# Editing a nanobody against a Mesonia T9SS type A sorting domain-containing protein

Target sequence: MRKITFLLFIFSTLCFSQTTYTIDWENGVNGEDASLTIDVGDMVTWTWTNSAPHTVTSLSGSQETFDSGTLTGVGQTFSYTFDEEGINNYQCDVHPGSMLGTITVVDNLKTEEYFVRNIKLYPNPATDVLNVFSLHQLSSYKIFNSLGQLVIQQNVSTQNLKLDLAAYTSGIYFIQLNSDENQKSFKFLVK

Starting nanobody: QVQLVESGGGLVQAGGSLRLSCAASGYIDSINFMGWYRQAPGKERELVAGIILSKGKGYYADSVKGRFTISRDNAKNTVYLQMNSLKPEDTAVYYCAALLSTSNDYGYWGQGTQVTVSS

Here is the predicted structure of the unmutated complex.
Amino acid sequence: MRKITFLLFIFSTLCFSQTTYTIDWENGVNGEDASLTIDVGDMVTWTWTNSAPHTVTSLSGSQETFDSGTLTGVGQTFSYTFDEEGINNYQCDVHPGSMLGTITVVDNLKTEEYFVRNIKLYPNPATDVLNVFSLHQLSSYKIFNSLGQLVIQQNVSTQNLKLDLAAYTSGIYFIQLNSDENQKSFKFLVK
Amino acid sequence: QVQLVESGGGLVQAGGSLRLSCAASGYIDSINFMGWYRQAPGKERELVAGIILSKGKGYYADSVKGRFTISRDNAKNTVYLQMNSLKPEDTAVYYCAALLSTSNDYGYWGQGTQVTVSS
């Protein structure tokens, strides 16, 4: 009796889900409000927040070329998927100089290694304040004491946290940072 | 302090052509976009065509692409809408509008000109 044993090879593939970022789009939107760092293959959706006509138009020297044309209507959208690493400066051609931003596209932005590498906690040791910088937009955080007890939990939507530590006793604490699929705890010391 | 004066509307048979004009006067230095809107009875006002004055870049609604052409004459501060191959569904009041480069709202609207396309 011949038994055929087949080996089931389960291939784990890294499947990067597309992240869609949103930008509210009207005259005066610029700087950080109109700028993002995203991974290759991610999409940005601009949403018209007023009834004025606007464009989303790449500037000369951008890595990719895109142009929404002139669109109008509150809630109107334009979406673009970025496929190449690089810097993409863009503007509204109706409001040049006042409605502009930059989409920076990087490779491997979503890996845990890249997430962790781009977290900065300072000062550490801390006294009254802990600043947290993240290249990735944070969705929430939790702080635990040295006994593993939850001290605080907050939902956020920011790349920069400023934490008031005035009520914290001296000791070792852990902050768990969450951003989309990434989660990592970091140790800090309160003096 | 901007005035928009429209002209060129009228009655035309289907397949015919009309040319609308919008002359801007007053303090026009802050205008960077001019457009044509239309409103048919019982319908909402829609942007039909627009032009970015600093670049001469035109925009067209899908319903008029290939039939309508927007253009400008900077010397006359005038924007034109050439409407070809007109259809009964193009019947509407056509409005000229101007957007200030510093505003999210249109700064001025024309009074409108009737376009009627008979079958």
């Amino acid at each position: 009796m011949r038994k055929i044993t087949f080996l089931l090879f389960i291939f784990s593939t890294l499947c990067f889900s597309q992240t869609t970022y949103t930008i509210d789009w009207e005259n005066g939107v610029n700087g950080e409000d109109a700028s993002l760092t995203i991974d290759v293959g991610d999409m940005v959706t601009w949403t018209w927040t007023n009834s004025a006509p606007h464009t989303v138009t790449s500037l000369s020297g951008s890595q990719e070329t895109f142009d929404s044309g002139t669109l109008t209507g509150v809630g109107q959208t334009f979406s673009y998927t970025f496929d190449e690493e690089g810097i993409n400066n863009y503007q509204c051609d109706v409001h040049p100089g006042s409605m502009l931003g930059t989409i920076t596209v990087v490779d491997n932005l979503k890996t845990e290694e890249y997430f962790v590498r781009n977290i900065k906690l300072y000062p550490n040791p801390a006294t009254d304040v802990l600043n947290v910088f993240s290249l990735h937009q944070l969705s929430s955080y939790k702080i635990f004491n040295s006994l593993g007890q939850l001290v605080i939990q907050q939902n956020v939507s920011t790349q920069n946290l400023k934490l008031d530590l005035a009520a914290y006793t001296s000791g070792i604490y852990f902050i768990q940072l969450n951003s989309d699929e990434n989660q990592k705890s970091f140790k800090f010391l309160v003096k | 302090q901007v005035q928009l004066v429209e002209s060129g509307g009228g009655l035309v048979q289907a397949g015919g052509s009309l040319r609308l004009s919008c002359a801007a006067s007053g303090y026009i230095d802050s205008i960077n976009f001019m457009g044509w809107y239309r409103q048919a009875p019982g319908k909402e006002r829609e942007l039909v065509a627009g032009i970015i004055l600093s670049k001469g870049k035109g925009y067209y609604a899908d319903s008029v692409k290939g039939r309508f052409t927007i253009s400008r004459d900077n010397a006359k501060n005038t924007v034109y809408l050439q409407m070809n191959s007109l259809k009964p569904e193009d019947t509407a009041v056509y409005y000229c509008a101007a957007l200030l480069s510093t505003s999210n709202d249109y700064g001025y609207w024309g009074q409108g000109t009737q376009v009627t396309v008979s079958s």

The site on this Mesonia protein consisted mostly of loops. The nanobody's CDR1 and CDR2 met target residues Pro53, Asp67, Thr70, Asp93 and Val94, while CDR3 lay against Glu26, Asn27, Asn50, Ala52, Pro53 and His95.

All structures and outcomes were computed, and none was measured. Each round edited the template, meaning the best design up to that point. Edits always refer to the binder, and numbering runs sequentially along each chain, with no antibody scheme.

## Round 1: p.Thr102Ser

Binder Thr102, in CDR3, hydrogen-bonded through its backbone to target Asn27. The p.Thr102Ser edit likely left complex formation unaffected, and the template stayed. Serine kept the bond, as expected of a contact that needs no side chain. Binder Lys57 lost its salt bridge to target Asp93 at no apparent cost.

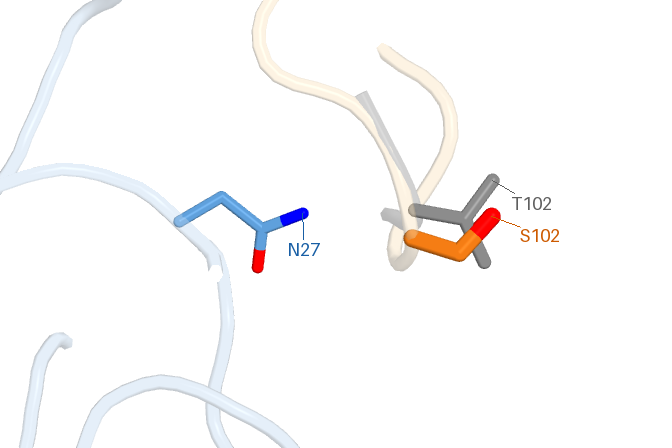
The p.Thr102Ser edit beside target Asn27, with the old side chain gray, the new one orange and the target blue. The close-ups each come from a single predicted structure, whose polar contacts are dashed; the discussion ignores those that don't recur across predictions.

## Round 2: p.Gly58Pro

Binder Gly58, in CDR2, had no lasting contact with the target. The p.Gly58Pro variant was predicted to bind better and became the template. Proline made no steady contact either, and CDR3 lost hydrogen bonds to target Asn27 and Asn50, so the contacts did not explain the gain. Proline may have stiffened the backbone between binder Lys57 and Tyr59, both of which touched the target.

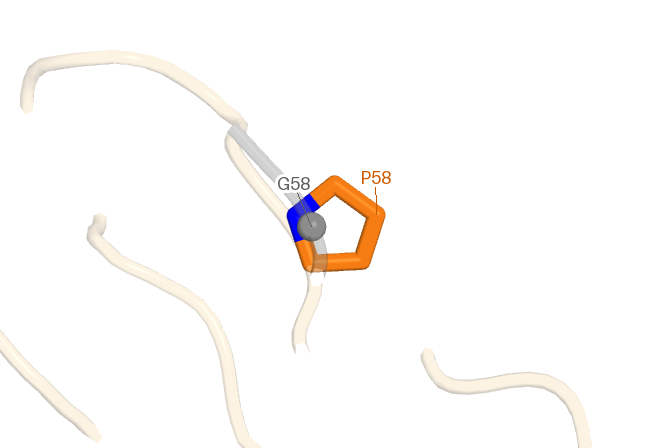
The p.Gly58Pro edit, with no target residue near enough to draw.

## Round 3: p.Tyr59His

Binder Tyr59, in CDR2, rested against target Thr70. In the prediction, the p.Tyr59His form performed worse than the template and was dropped. Histidine still touched Thr70 and added a hydrogen bond to its backbone. The larger tyrosine ring may have been worth more than a polar bond that had to compete with water.

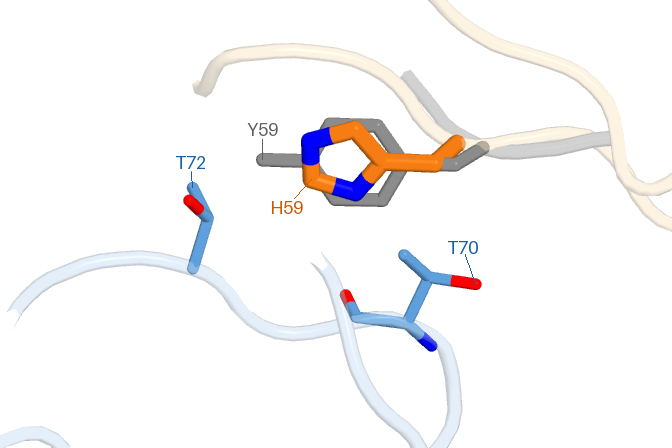
The p.Tyr59His edit near target Thr70 and Thr72.

## Round 4: p.Asn32Tyr, p.Leu99Pro and p.Ser103Thr

Binder Asn32, in CDR1, hydrogen-bonded to the backbone of target Asp93 and Val94. In CDR3, Leu99 lay against target Pro53, and the Ser103 backbone bonded to target Asn27.

With all three edits, the complex was expected to be far less stable, and the template stayed. No reliable binding arrangement emerged. Tyrosine may have crowded the target backbone, or proline may have distorted CDR3, but the effects could not be separated.

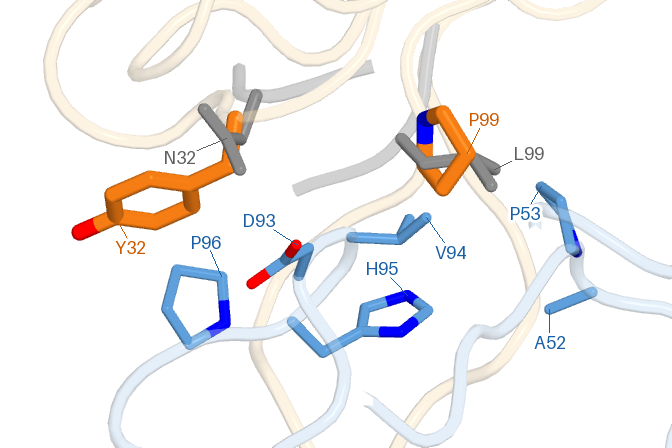
The p.Asn32Tyr and p.Leu99Pro edits with target Ala52, Pro53 and Asp93 to Pro96.

## Round 5: p.Phe33Leu

Binder Phe33, in CDR1, covered target Pro53 and Val94. For p.Phe33Leu, predicted affinity held steady, and the template was unchanged. Leucine reached only Pro53, while CDR3 regained hydrogen bonds to target Asn27 and Asn50. A smaller hydrophobic side chain seemed adequate, although those bonds may have masked a cost.

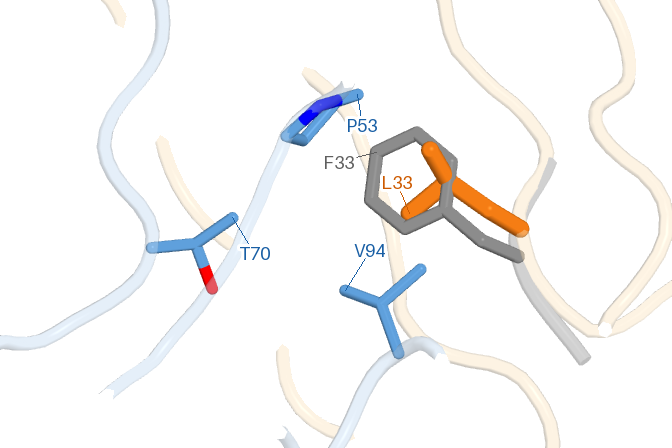
The p.Phe33Leu edit facing target Pro53, Thr70 and Val94.

## Round 6: p.Leu100Asp

Binder Leu100, in CDR3, only grazed target His95. The p.Leu100Asp mutant was expected to bind about as well as the template and was not adopted. Aspartate brushed target Asn27 and His95, and binder Asn104 recovered a bond to the Asn27 backbone. The position was probably exposed enough to accept a charge.

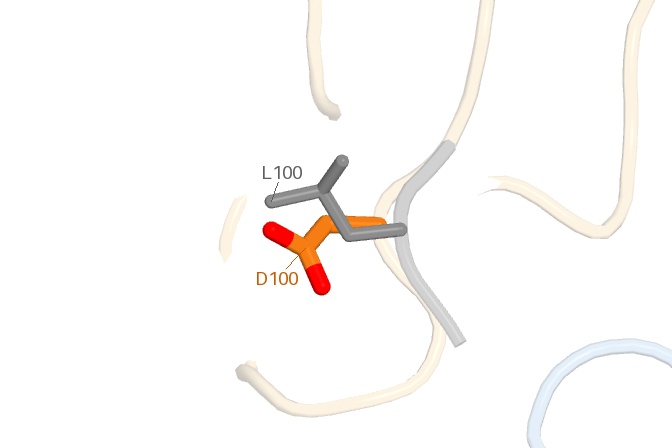
The p.Leu100Asp edit, with no target residue within drawing range.

## Round 7: p.Asn104Asp

Binder Asn104, in CDR3, held target Asn27 through its own backbone. The p.Asn104Asp edit likely favored complex formation, and it was carried forward.

Aspartate nestled against target Asn27, Asn50 and Ala52, hydrogen-bonding to the Asn27 backbone and to Asn50 and His95. The backbone bond from binder Thr102 to Asn27 also returned. A carboxylate accepts hydrogen bonds at both oxygens, which probably suited a pocket lined with donors.

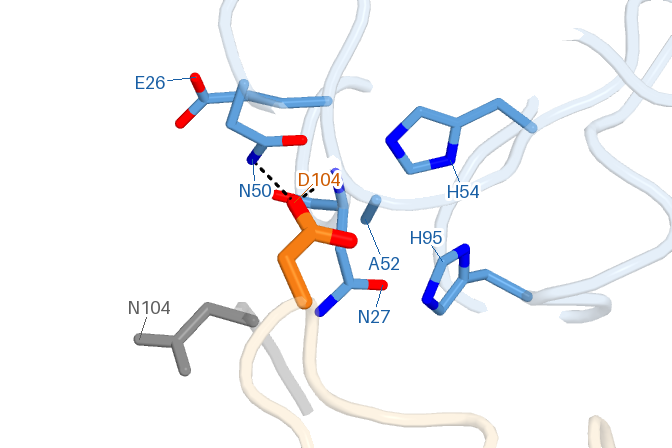
The p.Asn104Asp edit among target Glu26, Asn27, Asn50, Ala52, His54 and His95.

## Round 8: p.Asn32Leu

Binder Asn32 still bonded to the backbone of target Asp93 and Val94. The p.Asn32Leu variant was predicted to bind far worse and was discarded. It could not be placed on the target with confidence. Leucine is close to asparagine in size but its side chain cannot hydrogen-bond, suggesting that the amide was an anchor. Its loss could also have been enough to account for round 4.

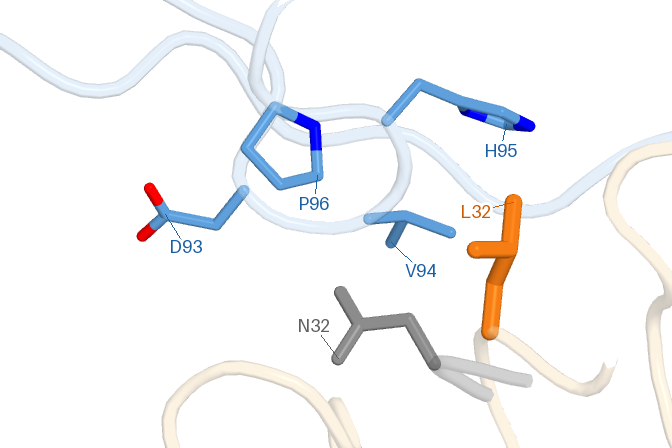
The p.Asn32Leu edit beside target Asp93, Val94, His95 and Pro96.

## Round 9: p.Thr102Asp

Binder Thr102 again met target Asn27 through its backbone. The p.Thr102Asp form was modelled as on a par with the template, which stayed. The bond survived, as it had with serine, so the side chain seemed to matter little.

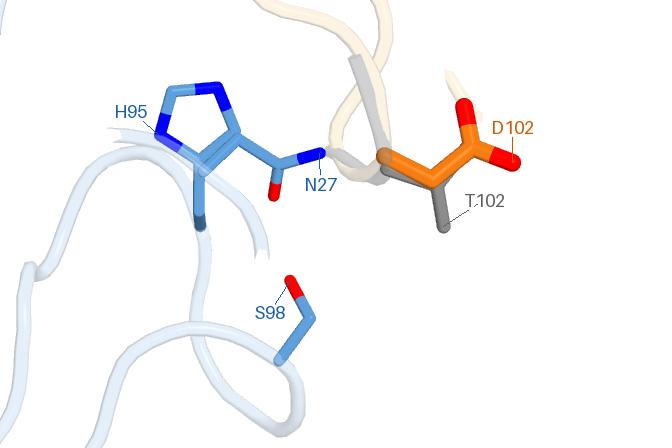
The p.Thr102Asp edit near target Asn27, His95 and Ser98.

## Round 10: p.Ile52Ala

Binder Ile52, in CDR2, pressed against target Asp93 and Val94. With p.Ile52Ala, the complex was expected to be much less stable, and the edit was rejected. The prediction settled on no dependable arrangement. A lone methyl group probably left a gap where isoleucine had covered the target loop.

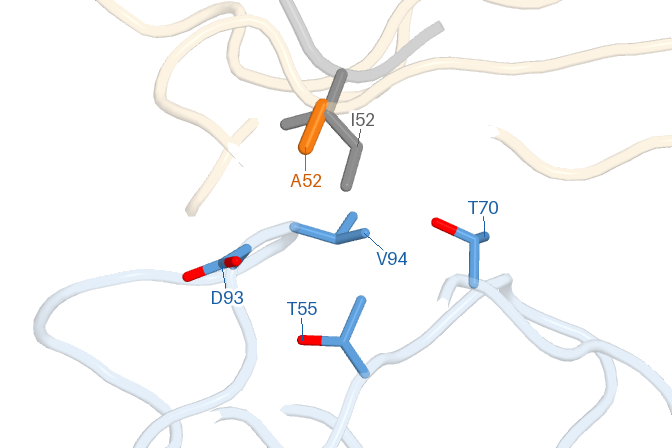
The p.Ile52Ala edit with target Thr55, Thr70, Asp93 and Val94.

## Round 11: p.Ile52Met

The next edit, p.Ile52Met, replaced the same isoleucine over target Asp93 and Val94. Predicted affinity declined sharply, and the template stayed.

Methionine touched Asp93 but missed Val94. Binder Lys55 took over the Asp93 salt bridge from Lys57, and framework Leu47 met target Pro53. Binder Tyr59 lost its contact with target Thr72, and Thr102 its bond to Asn27. Together with the alanine result, this suggested that isoleucine's branched shape mattered as well as its hydrophobicity.

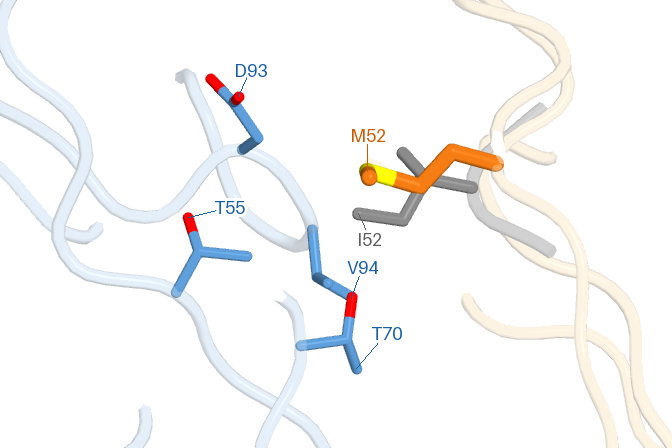
The p.Ile52Met edit with target Thr55, Thr70, Asp93 and Val94.

## Round 12: p.Tyr59Arg, p.Leu99Phe and p.Tyr106Thr

Binder Tyr59 lay across target Thr70 and Thr72, while Leu99 and Tyr106, both in CDR3, touched target Pro53. The triple mutant was expected to bind less avidly than the template and was set aside.

Arg59 formed a salt bridge with target Asp67 and touched Gly69 and Thr70. Phe99 covered target Ala52 and Pro53, but Thr106 lost touch with the target. Binder Phe33 reached target Thr70, and Tyr37 bonded to Thr72. However, binder Ser103 let go of target His95, and Asp104 of Asn27. The new contacts may not have repaid that loosening of CDR3, though no single edit could be blamed.

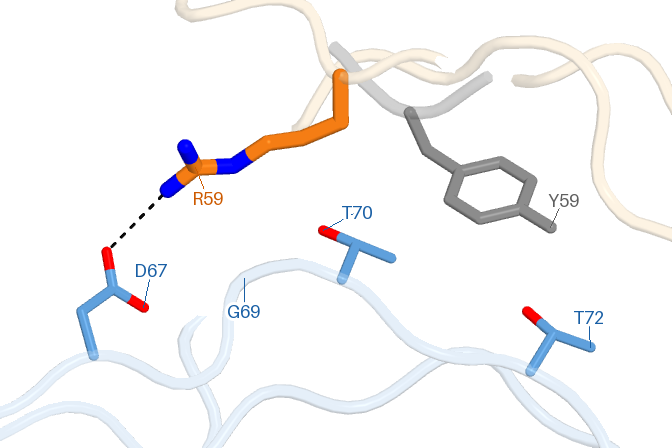
The p.Tyr59Arg edit near target Asp67, Gly69, Thr70 and Thr72.

## Round 13: p.Lys57Leu, p.Thr102Ser and p.Ser103Thr

Binder Lys57, in CDR2, formed salt bridges with target Asp67 and Asp93. The backbones of binder Thr102 and Ser103 bonded to target Asn27 and His95, respectively. Together, the edits likely disfavored complex formation, and they were not kept.

Leu57 made no steady contact, although binder Lys55 picked up Asp93. CDR3 shifted: Ser102 bonded to target Ser98, Thr103 leaned on Gly28 and Ser98, and Asp104 lost Asn27. Since p.Thr102Ser alone had been neutral in an earlier template, the lost charge or the added branch at 103 seemed likelier causes.

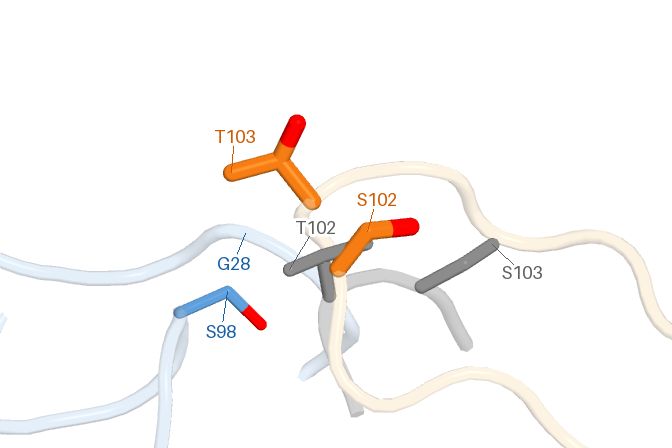
The p.Ser103Thr and p.Thr102Ser edits near target Gly28 and Ser98, with the old binder laid onto the new pose.

## Round 14: p.Phe33Tyr, p.Tyr59Leu and p.Asp104Ser

Binder Phe33 covered target Pro53 and Val94, Tyr59 spanned Thr70 and Thr72, and Asp104 bonded to Asn27, Asn50 and His95. The combined variant was predicted to bind far worse, so the template stayed.

Tyr33 kept both contacts, Leu59 kept only Thr70, and Ser104 merely skimmed its pocket. The missing carboxylate bonds were a plausible cause, but the other edits may have contributed.

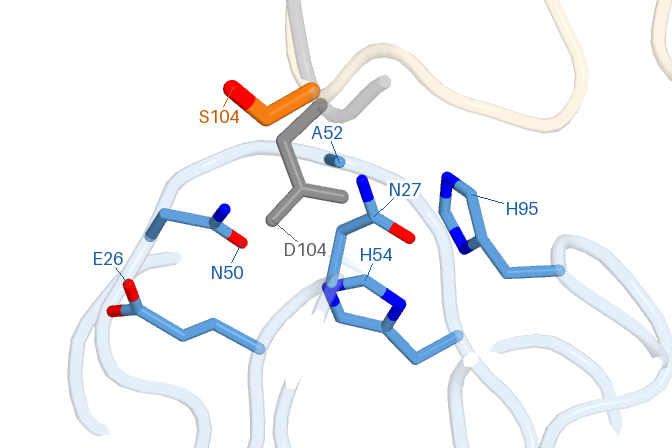
The p.Asp104Ser edit among target Glu26, Asn27, Asn50, Ala52, His54 and His95.

## Round 15: p.Phe33Gln

Binder Phe33 sat on the nonpolar side chains of target Pro53 and Val94. The p.Phe33Gln form performed far below the template in the prediction and was dropped. No trustworthy complex was obtained. Leucine had been tolerated earlier, so this patch probably needed a hydrophobic partner more than an aromatic one.

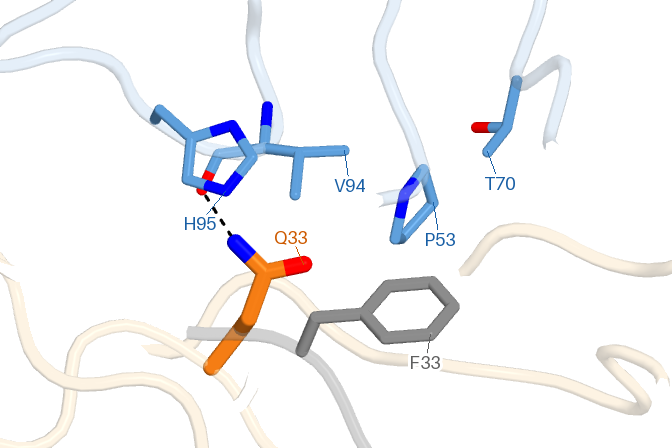
The p.Phe33Gln edit facing target Pro53, Thr70, Val94 and His95.

## Round 16: p.Asp104Leu

Binder Asp104 occupied the pocket formed by target Asn27, Asn50, Ala52 and His95. With p.Asp104Leu, the complex was expected to be less stable, and the template stayed.

Leucine made no lasting contact, and the backbone bonds from binder residues 102 and 103 disappeared. New contacts, including binder Ser101 against target Pro96, did not compensate. The carboxylate had probably held its neighbors in place too.

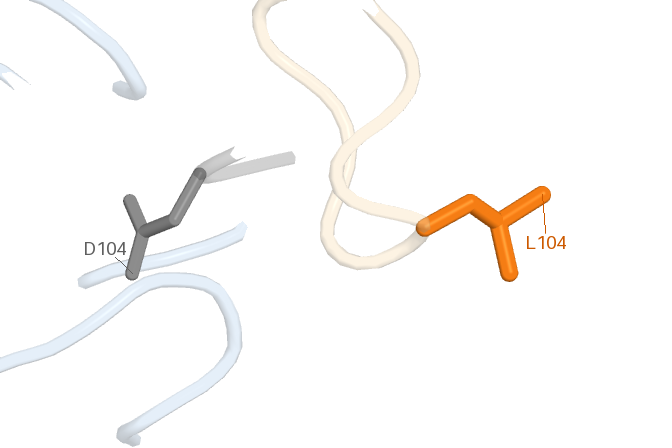
The p.Asp104Leu edit, with the old binder laid onto the new pose and no target residue near enough to draw.

## Round 17: p.Phe33Ile, p.Ser101Tyr and p.Asp104Asn

Binder Phe33 covered target Pro53 and Val94. Ser101, in CDR3, lightly touched target Asn27, Val94, His95, Pro96 and Ser98, and Asp104 bonded to Asn27, Asn50 and His95. For this variant, predicted affinity declined, and the edits were discarded.

Ile33 kept both contacts, and Tyr101 rested on Pro96. Asn104 still bonded to Asn27 and Asn50 but not to His95. Binder Tyr59 lost target Thr72, and Leu99 lost Pro53. The result fitted round 7's preference for aspartate without isolating it.

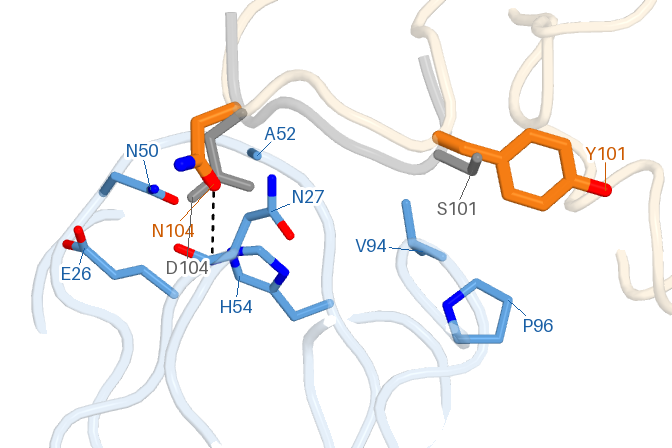
The p.Asp104Asn and p.Ser101Tyr edits with target Glu26, Asn27, Asn50, Ala52, His54, Val94 and Pro96.

## Round 18: p.Leu99Met, p.Leu100Lys and p.Thr102Asp

In CDR3, Leu99 touched target Pro53, Leu100 grazed His95, and the Thr102 backbone bonded to Asn27. The triple mutant was expected to bind more avidly and became the template.

Met99 reached both target Ala52 and Pro53, while Lys100 and Asp102 kept their predecessors' contacts. Methionine's reach may have helped, but Phe99 had touched the same pair in a variant that fared worse. Although p.Thr102Asp alone had been neutral, the gain could be credited only to the combination.

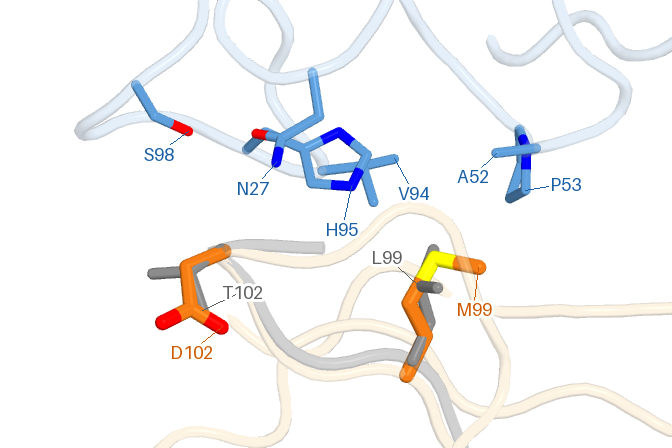
The p.Leu99Met and p.Thr102Asp edits near target Asn27, Ala52, Pro53, Val94, His95 and Ser98.

## The best design

Final nanobody: QVQLVESGGGLVQAGGSLRLSCAASGYIDSINFMGWYRQAPGKERELVAGIILSKGKPYYADSVKGRFTISRDNAKNTVYLQMNSLKPEDTAVYYCAAMKSDSDDYGYWGQGTQVTVSS

This design carried p.Gly58Pro, p.Leu99Met, p.Leu100Lys, p.Thr102Asp and p.Asn104Asp. It was predicted to bind far better than the starting nanobody, with a confidently modelled interface.

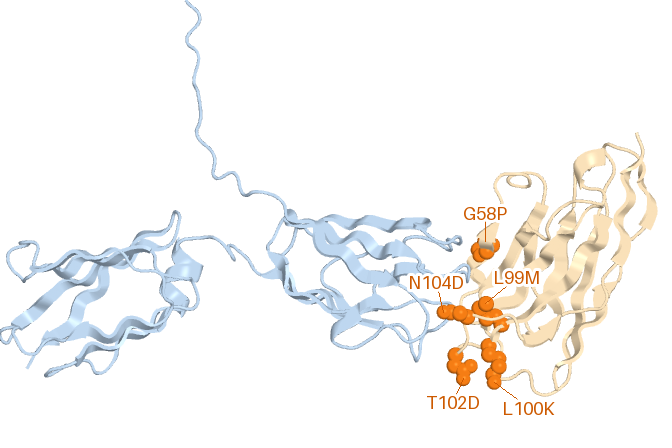
The final complex, with the target pale blue, the binder pale orange and side chains differing from the start as orange spheres.

## What this target wanted

The predictions favored a close fit to the target's Asp93–Val94 loop, with the amide of binder Asn32 bonding to its backbone and branched Ile52 covering it. Over target Pro53 and Val94, binder position 33 needed a hydrophobic side chain such as phenylalanine or leucine. In the polar pocket of target Asn27, Asn50 and His95, aspartate was the best residue tried at binder 104.

The predictions also favored Pro58 and Tyr59, the latter over target Thr70 and Thr72. Evidence for Lys57 beside target Asp67 and Asp93, for Ser103, and for Met99 over Ala52 and Pro53 came only from combined edits. Binder positions 100 and 102 tolerated charge.

The changes to avoid were a nonpolar residue at 32 or 104, a polar one at 33, histidine at 59, and a smaller or unbranched one at 52. An extra hydrogen bond or salt bridge did not in itself signal better predicted binding.